Designing a nanobody against a DUF2294 protein

The target was a DUF2294 domain-containing protein from an unclassified member of the Leptolyngbyaceae, and its sequence here may cover only one domain. The site was a largely helical surface, with hydrophobic side chains set among polar and charged ones.

Target sequence: MSQSEQTIGQLERDLSQRLQALYRHRLGHRIGKVTCQMFEQKLAIVLEDSLTLPEQLIIEDGCSKLADEVHDQIERLLQPEIKSLIEEIFEVEVVDLLTDAKLETGRTGMIAVLDKIPEVRNPDAIPKVNRKKAVT

Starting nanobody (VHH): EVQLVESGGGLVQTGGSLRLSCTASGSISTFFLLGWYRQVPGTQYELVAGIFDNGNTLYEDSVKGRFTISRDNAKNTLYLQMNSLKPEDTGMYYCAGVSLLLQSVSWGQGTQVTVSS

A model of the two together, with the target as the first chain:
Amino acid sequence: MSQSEQTIGQLERDLSQRLQALYRHRLGHRIGKVTCQMFEQKLAIVLEDSLTLPEQLIIEDGCSKLADEVHDQIERLLQPEIKSLIEEIFEVEVVDLLTDAKLETGRTGMIAVLDKIPEVRNPDAIPKVNRKKAVT
Amino acid sequence: EVQLVESGGGLVQTGGSLRLSCTASGSISTFFLLGWYRQVPGTQYELVAGIFDNGNTLYEDSVKGRFTISRDNAKNTLYLQMNSLKPEDTGMYYCAGVSLLLQSVSWGQGTQVTVSS
Repeated sequence: MSQSEQTIGQLERDLSQRLQALYRHRLGHRIGKVTCQMFEQKLAIVLEDSLTLPEQLIIEDGCSKLADEVHDQIERLLQPEIKSLIEEIFEVEVVDLLTDAKLETGRTGMIAVLDKIPEVRNPDAIPKVNRKKAVT
Repeated sequence: EVQLVESGGGLVQTGGSLRLSCTASGSISTFFLLGWYRQVPGTQYELVAGIFDNGNTLYEDSVKGRFTISRDNAKNTLYLQMNSLKPEDTGMYYCAGVSLLLQSVSWGQGTQVTVSS
């Protein structure tokens, strides 16, 4: 269906499902909950349980430098594909994709900066930060 | 399950060279990371050198410039060329592979390297 016939919530859910599929296909890893939230021209993404089993085992062995290097290479593998998924689903260009992970808790966080607000059926549902203060 | 078998260890004098080999029972192209680890008994394993599936390498600081990791995918073999060996390089050397798709770490049985003064 056309993107303009979908809600922002539908696009966010589609991205969540496809991110879970990406991790399974590329890494053999089942991530946990994926939270996606658009606000203005930005997309916030949080992945739970994003650390693969080999990364967990390396950390348990006390080899934190190696775990960091493995994680960095995994991120380099995934970032182009994550960018492409966002561009495909939201029909926008990703200007910047900022990623960081906390290996202790297994969470990965991302902020995607987009070139425009996606065209959706419910554009007013996308949070905005430049609201004027209400007159009381 | 892919099995890893090391060879090439032995006794060598300070300043000498050894070449370790690690042969896999299956394709090494499926490993995200292949590497060499070493251990003095009673200590933790330390990474010596690693090679990622994209060809990027990493080396422990004490072996940089002296050791070279390489692989031959057609022969399913990982190599470690060890030059300018020092007594502190003495230890049991293990080949290990990390597979993301299998969610596993495979270890070989080890080969002893002993560097005499």

None of these binders was made or tested, so the structures and effects on binding are all predictions. Residues are numbered sequentially along each chain, not by an antibody scheme. Each variant carried one change and was compared with the parent, meaning the best design up to that point.

Variant 1. The change Gln103→Leu was in the binder's CDR3. The glutamine had hydrogen-bonded to the backbone of target Leu27 and Leu53 and lain against Gly28, His29, Leu53 and Pro54. The variant came out behind in the prediction and could not be placed reliably on the target. A leucine side chain cannot form hydrogen bonds, so the loss probably reflected backbone groups left without a polar partner.

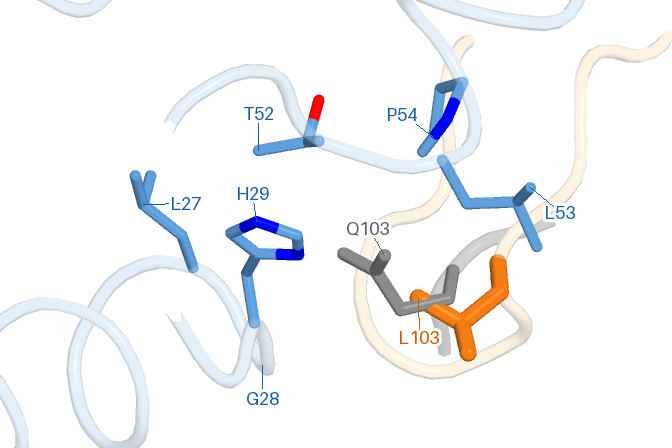
Gln103→Leu beside target Leu27, Gly28, Leu53 and Pro54, with the old side chain in gray, the new one in orange and target residues in blue. Throughout, dashed lines are the polar contacts of just the one model drawn; the text follows the consensus of the predictions, so the two can differ.

Variant 2. Nearby in CDR3, Leu101→Val shortened a side chain that only grazed target His25, Leu27 and Gly28. The change was predicted to be harmless but no improvement, and the parent stayed. Valine made no lasting contact, which suggested that those glancing touches had been worth little.

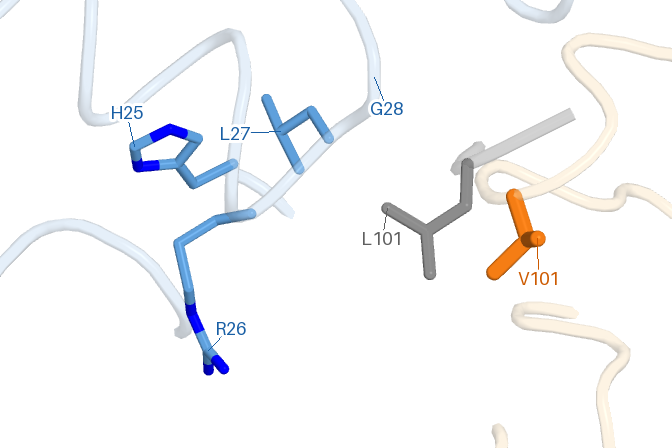
Leu101→Val near target His25, Arg26, Leu27 and Gly28.

Variant 3. Leu100→Ser replaced a CDR3 residue nestled among target Leu27, Thr52, Pro54 and Ile74. This was predicted to destabilize the complex, and no trustworthy binding arrangement emerged. Serine was presumably too small and polar to cover this mostly hydrophobic patch.

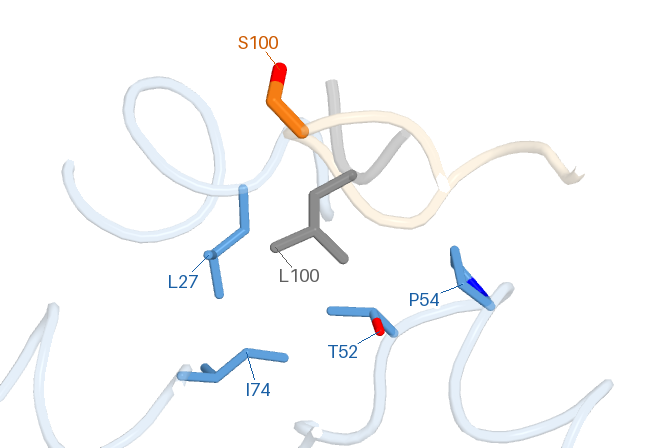
Leu100→Ser, with the variant laid onto the parent's pose, among target Leu27, Thr52, Pro54 and Ile74.

Variant 4. In CDR2, Leu58→Val trimmed a residue resting against target Glu69. The prediction put the variant about level with the parent, which was retained. Valine only brushed the glutamate, so close packing between an aliphatic group here and that charged side chain seemed to add little.

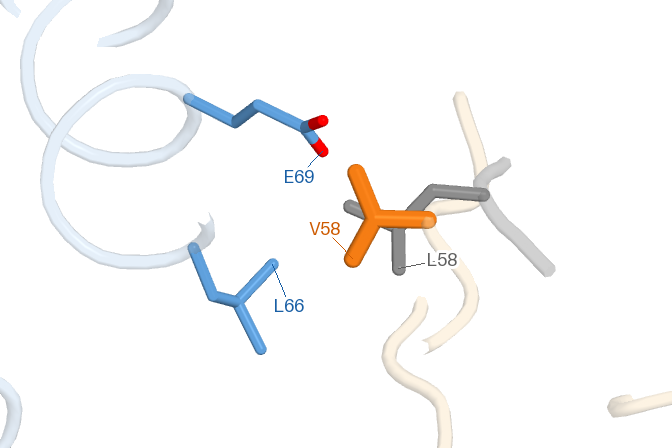
Leu58→Val with target Leu66 and Glu69.

Variant 5. Val105→Ser altered a CDR3 residue that sat against target Pro54. It was predicted to be harmful, and the binder's placement became uncertain. A proline ring offers a nonpolar face, which valine's methyl groups probably matched better than a hydroxyl could.

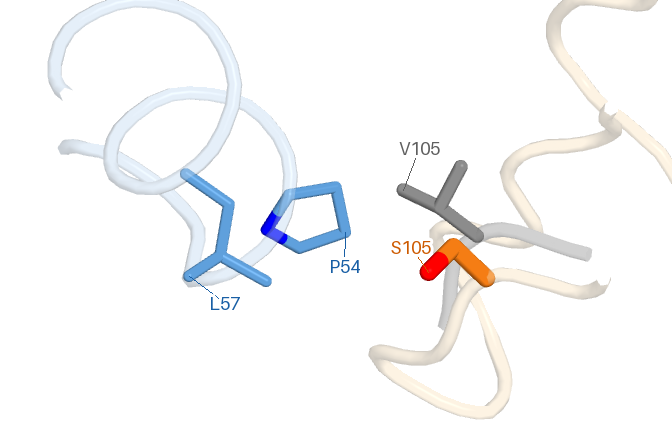
Val105→Ser with target Pro54 and Leu57.

Variant 6. In CDR1, Phe32→Ala removed a ring lying across target Val70, Gln73 and Ile74. The alanine variant fell behind in the prediction, with no dependable pose to inspect. Those target residues occupy neighbouring turns of a helix, and a methyl group was probably too small to span them as the ring had.

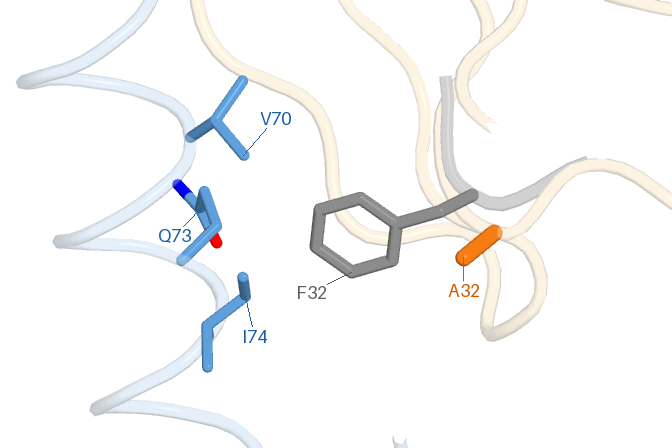
Phe32→Ala opposite target Val70, Gln73 and Ile74.

Variant 7. Asn54→Arg put a long, positive side chain in place of a CDR2 residue that hydrogen-bonded to target Gln73. The predicted effect was neutral, and the starting design remained the parent. Arginine found no steady partner, while binder Gln103 gained a hydrogen bond to the backbone of target Gly28. Either that gain offset the loss, or the asparagine's bond had contributed little.

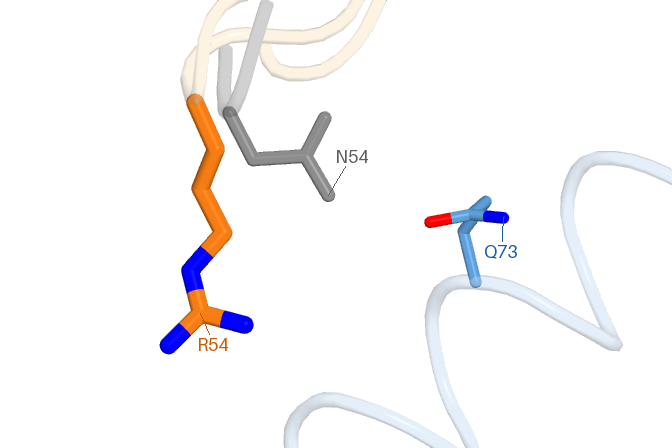
Asn54→Arg near target Gln73.

Variant 8. Asn54→Asp gave the same partner of target Gln73 a negative charge with almost no change in shape. This variant came out ahead in the prediction and became the parent. Aspartate kept the hydrogen bond to Gln73. A carboxylate may have accepted that bond more strongly than the neutral amide, although the contacts themselves showed no difference to account for the gain.

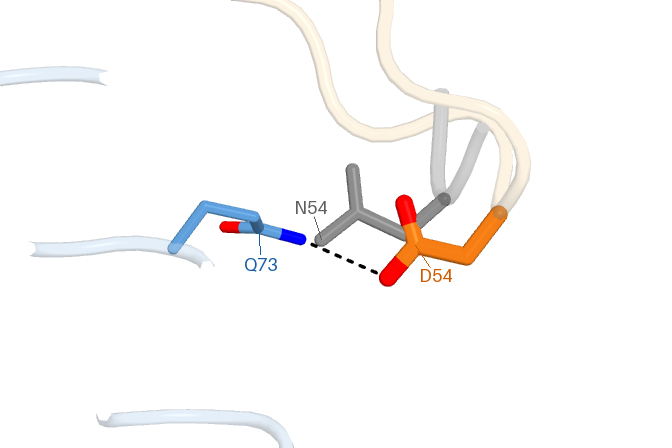
Asn54→Asp near target Gln73.

Variant 9. Ser99→Asp introduced a carboxylate in CDR3, where the serine had only skimmed target Pro54. Variant and parent were about even in the prediction, so the change was not carried forward. Aspartate touched Pro54 just as lightly, and the position was probably too peripheral for its charge to matter.

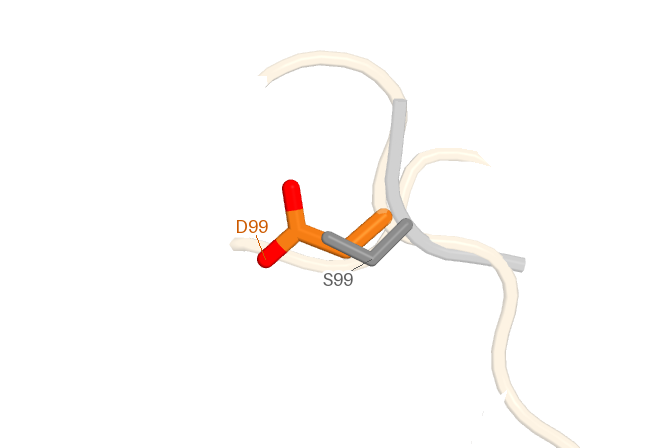
Ser99→Asp, with no target residue close enough to be drawn.

Variant 10. Leu100→Tyr enlarged the CDR3 residue that, in this parent, contacted target Leu27, Pro54 and Ile74. The change was predicted to be helpful and was kept alongside Asp54. Tyrosine preserved those contacts, and it both packed against and hydrogen-bonded to target Thr52. Elsewhere, binder Leu47 left target Leu66, and binder Gln103 lost its bond to the target's Leu53 backbone and its contact with Pro54. A ring for the hydrophobic patch, combined with a hydroxyl for the threonine, apparently outweighed these losses.

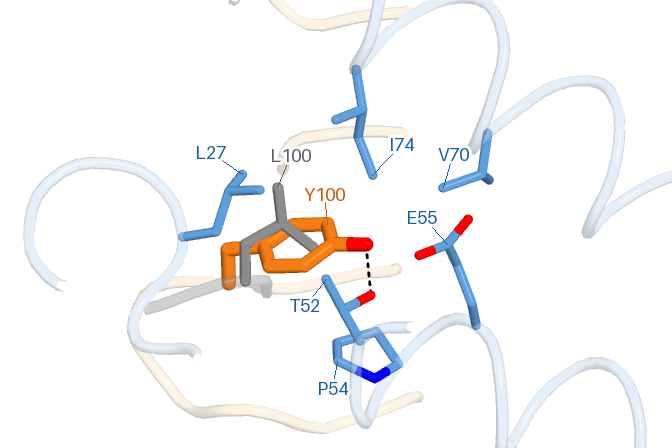
Leu100→Tyr among target Leu27, Thr52, Pro54, Val70 and Ile74.

Variant 11. Val98→Trp placed an indole at a CDR3 position where valine had lightly touched target Pro54 and Ile58. It was predicted to destabilize the complex severely and was discarded. No reliable pose was obtained, so the cause could not be seen directly. Crowding was the likeliest one, since light contact does not mean there is room for a much larger group.

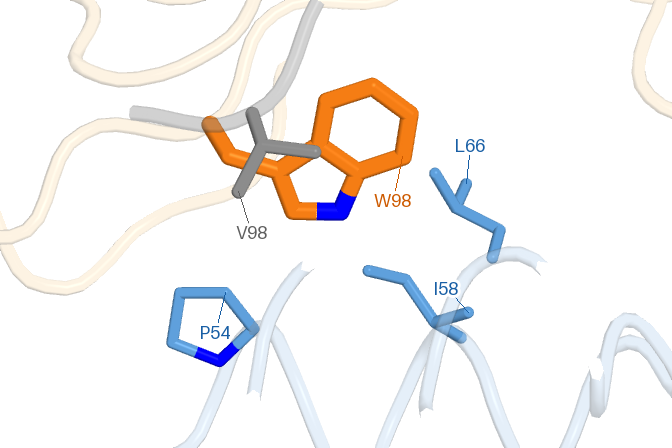
Val98→Trp with target Pro54, Ile58 and Leu66.

Variant 12. Back in CDR2, Asp53→Phe replaced an acidic residue that had no consistent contact with the target. Predicted to stabilize the complex, the change joined the parent. The new ring only grazed target Leu77, too little to explain the result by itself. An aromatic group may simply have suited the surroundings of that leucine better than a charge did.

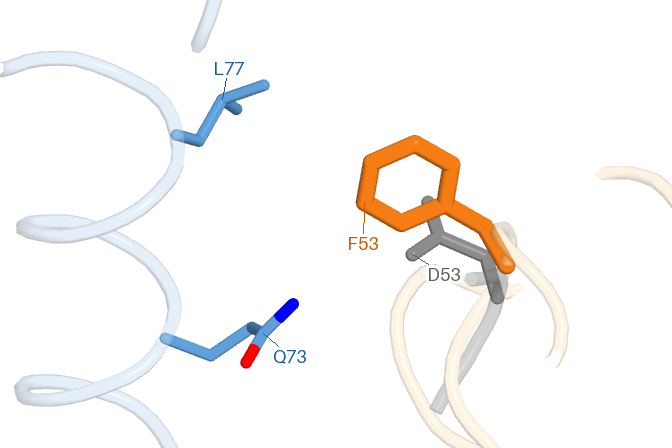
Asp53→Phe near target Gln73 and Leu77.

Variant 13. Next door, Phe52→Gly removed a CDR2 side chain that leaned on target Gln73. The prediction placed this variant ahead, and it became the parent. Glycine scarcely reached Gln73, but binder Leu33 now met target Glu69 and Val70, and binder Leu47 also met Glu69. Meanwhile, binder Phe32 lost its contact with target Val70, and binder Trp107 lost a hydrogen bond to target Asp61. Such scattered shifts suggested that removing the ring, or freeing the backbone, let the nanobody settle differently against the helix.

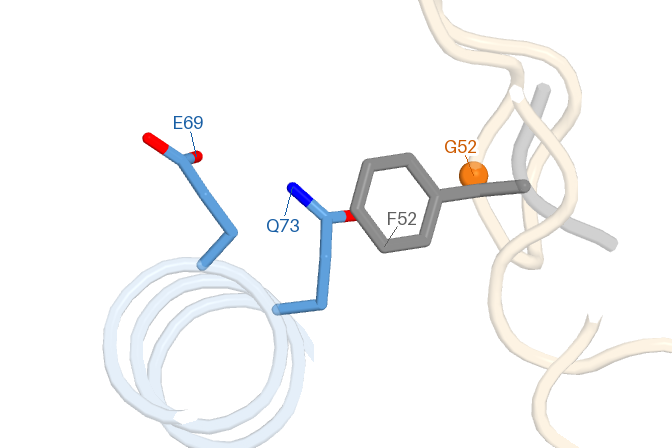
Phe52→Gly with target Glu69 and Gln73.

Variant 14. Tyr100→Leu restored the original CDR3 residue. The tyrosine had by now been touching target Leu27, Thr52, Pro54, Val70 and Ile74, with its hydrogen bond to Thr52 intact. The reversion came out behind in the prediction, and tyrosine stayed. Leucine reached only Leu27, supporting the idea that both the ring's reach and its hydroxyl were useful, though this comparison could not separate them.

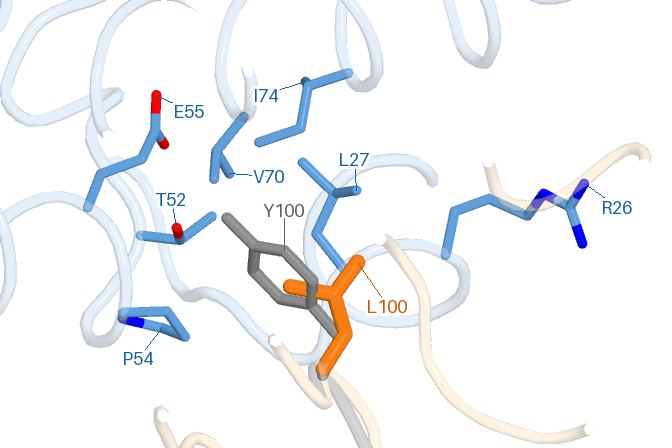
Tyr100→Leu among target Leu27, Thr52, Pro54, Val70 and Ile74.

Variant 15. Tyr100→Trp offered a larger aromatic group to the same patch, in place of the partner of target Thr52. This was predicted to be very harmful, and the parent was unchanged. Tryptophan kept only the contact with target Leu27. Binder Phe53 also came away from target Arg76, and binder Val98 from target Val70. Aromatic character alone was evidently not enough: the wider indole lacked the hydroxyl and probably fitted badly enough to disturb other parts of the interface.

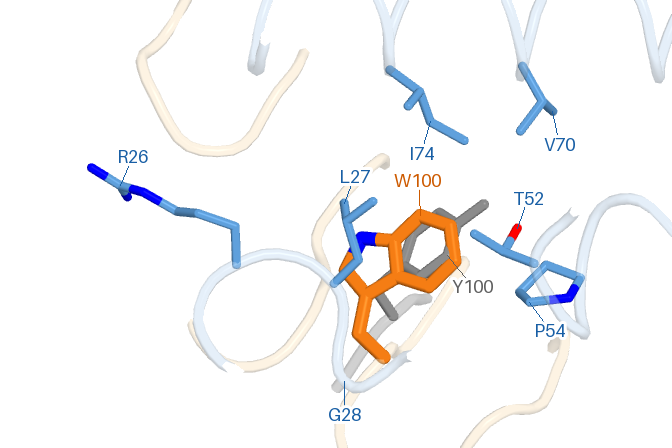
Tyr100→Trp among target Leu27, Thr52, Pro54, Val70 and Ile74.

Variant 16. Val98→Phe changed the CDR3 valine that now rested on target Val70. The variant finished far behind in the prediction and was dropped. Phenylalanine kept Val70 and added target Ile58, so the contacts did not explain the result. Taken with the tryptophan at this position, it suggested a space that could not take an aromatic ring without strain.

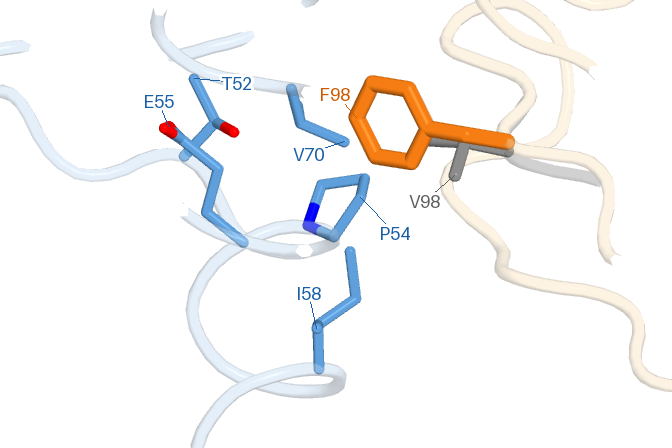
Val98→Phe with target Pro54, Ile58 and Val70.

Variant 17. Phe53→Asp restored the original CDR2 residue where the ring, in the current parent, lay against target Gln73, Arg76 and Leu77. The change was predicted to destabilize the complex greatly, so phenylalanine stayed. Aspartate formed a salt bridge with target Arg26 instead, while binder Phe32 traded target Gln73 for Leu27 and binder Leu58 picked up Gln73. Binder Leu33 lost target Glu69, and binder Asp54 lost the salt bridge it had acquired with target Arg76. The ring had probably helped hold CDR2 in register along the helix, a role the new charge pair could not fill.

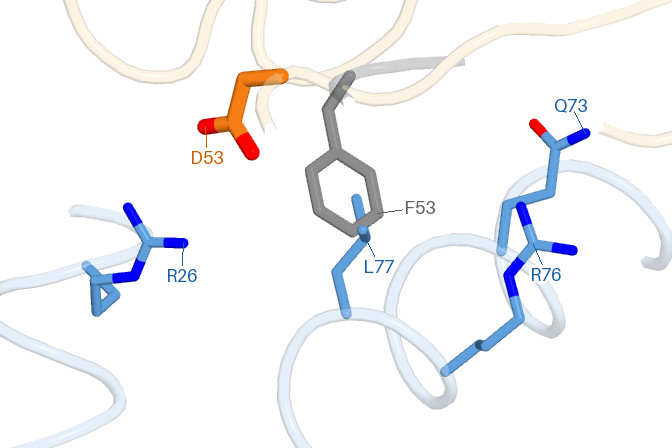
Phe53→Asp with target Arg26, Gln73, Arg76 and Leu77.

The best design overall was variant 13, which combined Phe52→Gly, Asp53→Phe, Asn54→Asp and Leu100→Tyr. It came out far ahead of the starting nanobody in the prediction, and its interface was modelled with confidence.

Final sequence: EVQLVESGGGLVQTGGSLRLSCTASGSISTFFLLGWYRQVPGTQYELVAGIGFDGNTLYEDSVKGRFTISRDNAKNTLYLQMNSLKPEDTGMYYCAGVSYLLQSVSWGQGTQVTVSS

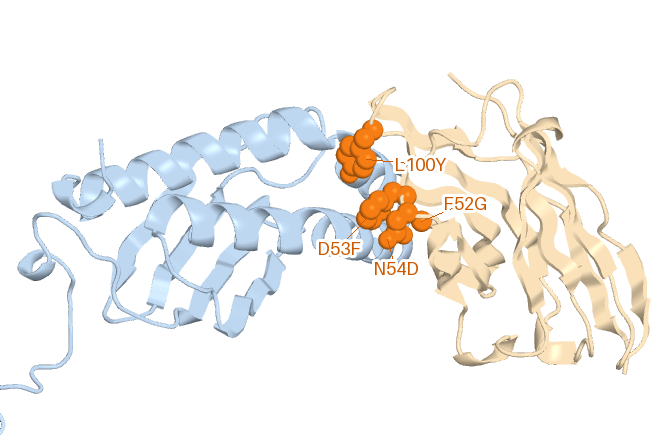
The whole final complex, with the target in pale blue, the binder in pale orange and the side chains that differ from the start as orange spheres.

For this target, the predictions favored well-fitted hydrophobic packing supported by a few specific polar bonds. In CDR3, tyrosine was the best residue tried at position 100, covering target Leu27, Pro54, Val70 and Ile74 while bonding to Thr52. Around it, the preferred binder residues were a compact valine at 98 against target Val70, a glutamine at 103 bonding to the backbone of target Leu27, and a nonpolar valine at 105 against target Pro54 and Ile58.

Along the target helix from Glu69 to Leu77, the predictions favored aromatic rings at binder positions 32 and 53, glycine at 52, and an aspartate at 54 that ended up paired with target Arg76. Binder Leu33 and Asn56 also touched this helix, and framework residues Tyr37, Tyr45, Leu47 and Trp107 together covered target Cys63, Leu66 and Glu69, but none of these was varied.

The choices to avoid, by the same predictions, were aromatic bulk at binder position 98, tryptophan or a smaller residue at 100, leucine at 103, serine at 105, alanine at 32 and aspartate at 53. Binder positions 58, 99 and 101 each tolerated the one change tried, and appeared to contribute little to the predicted binding.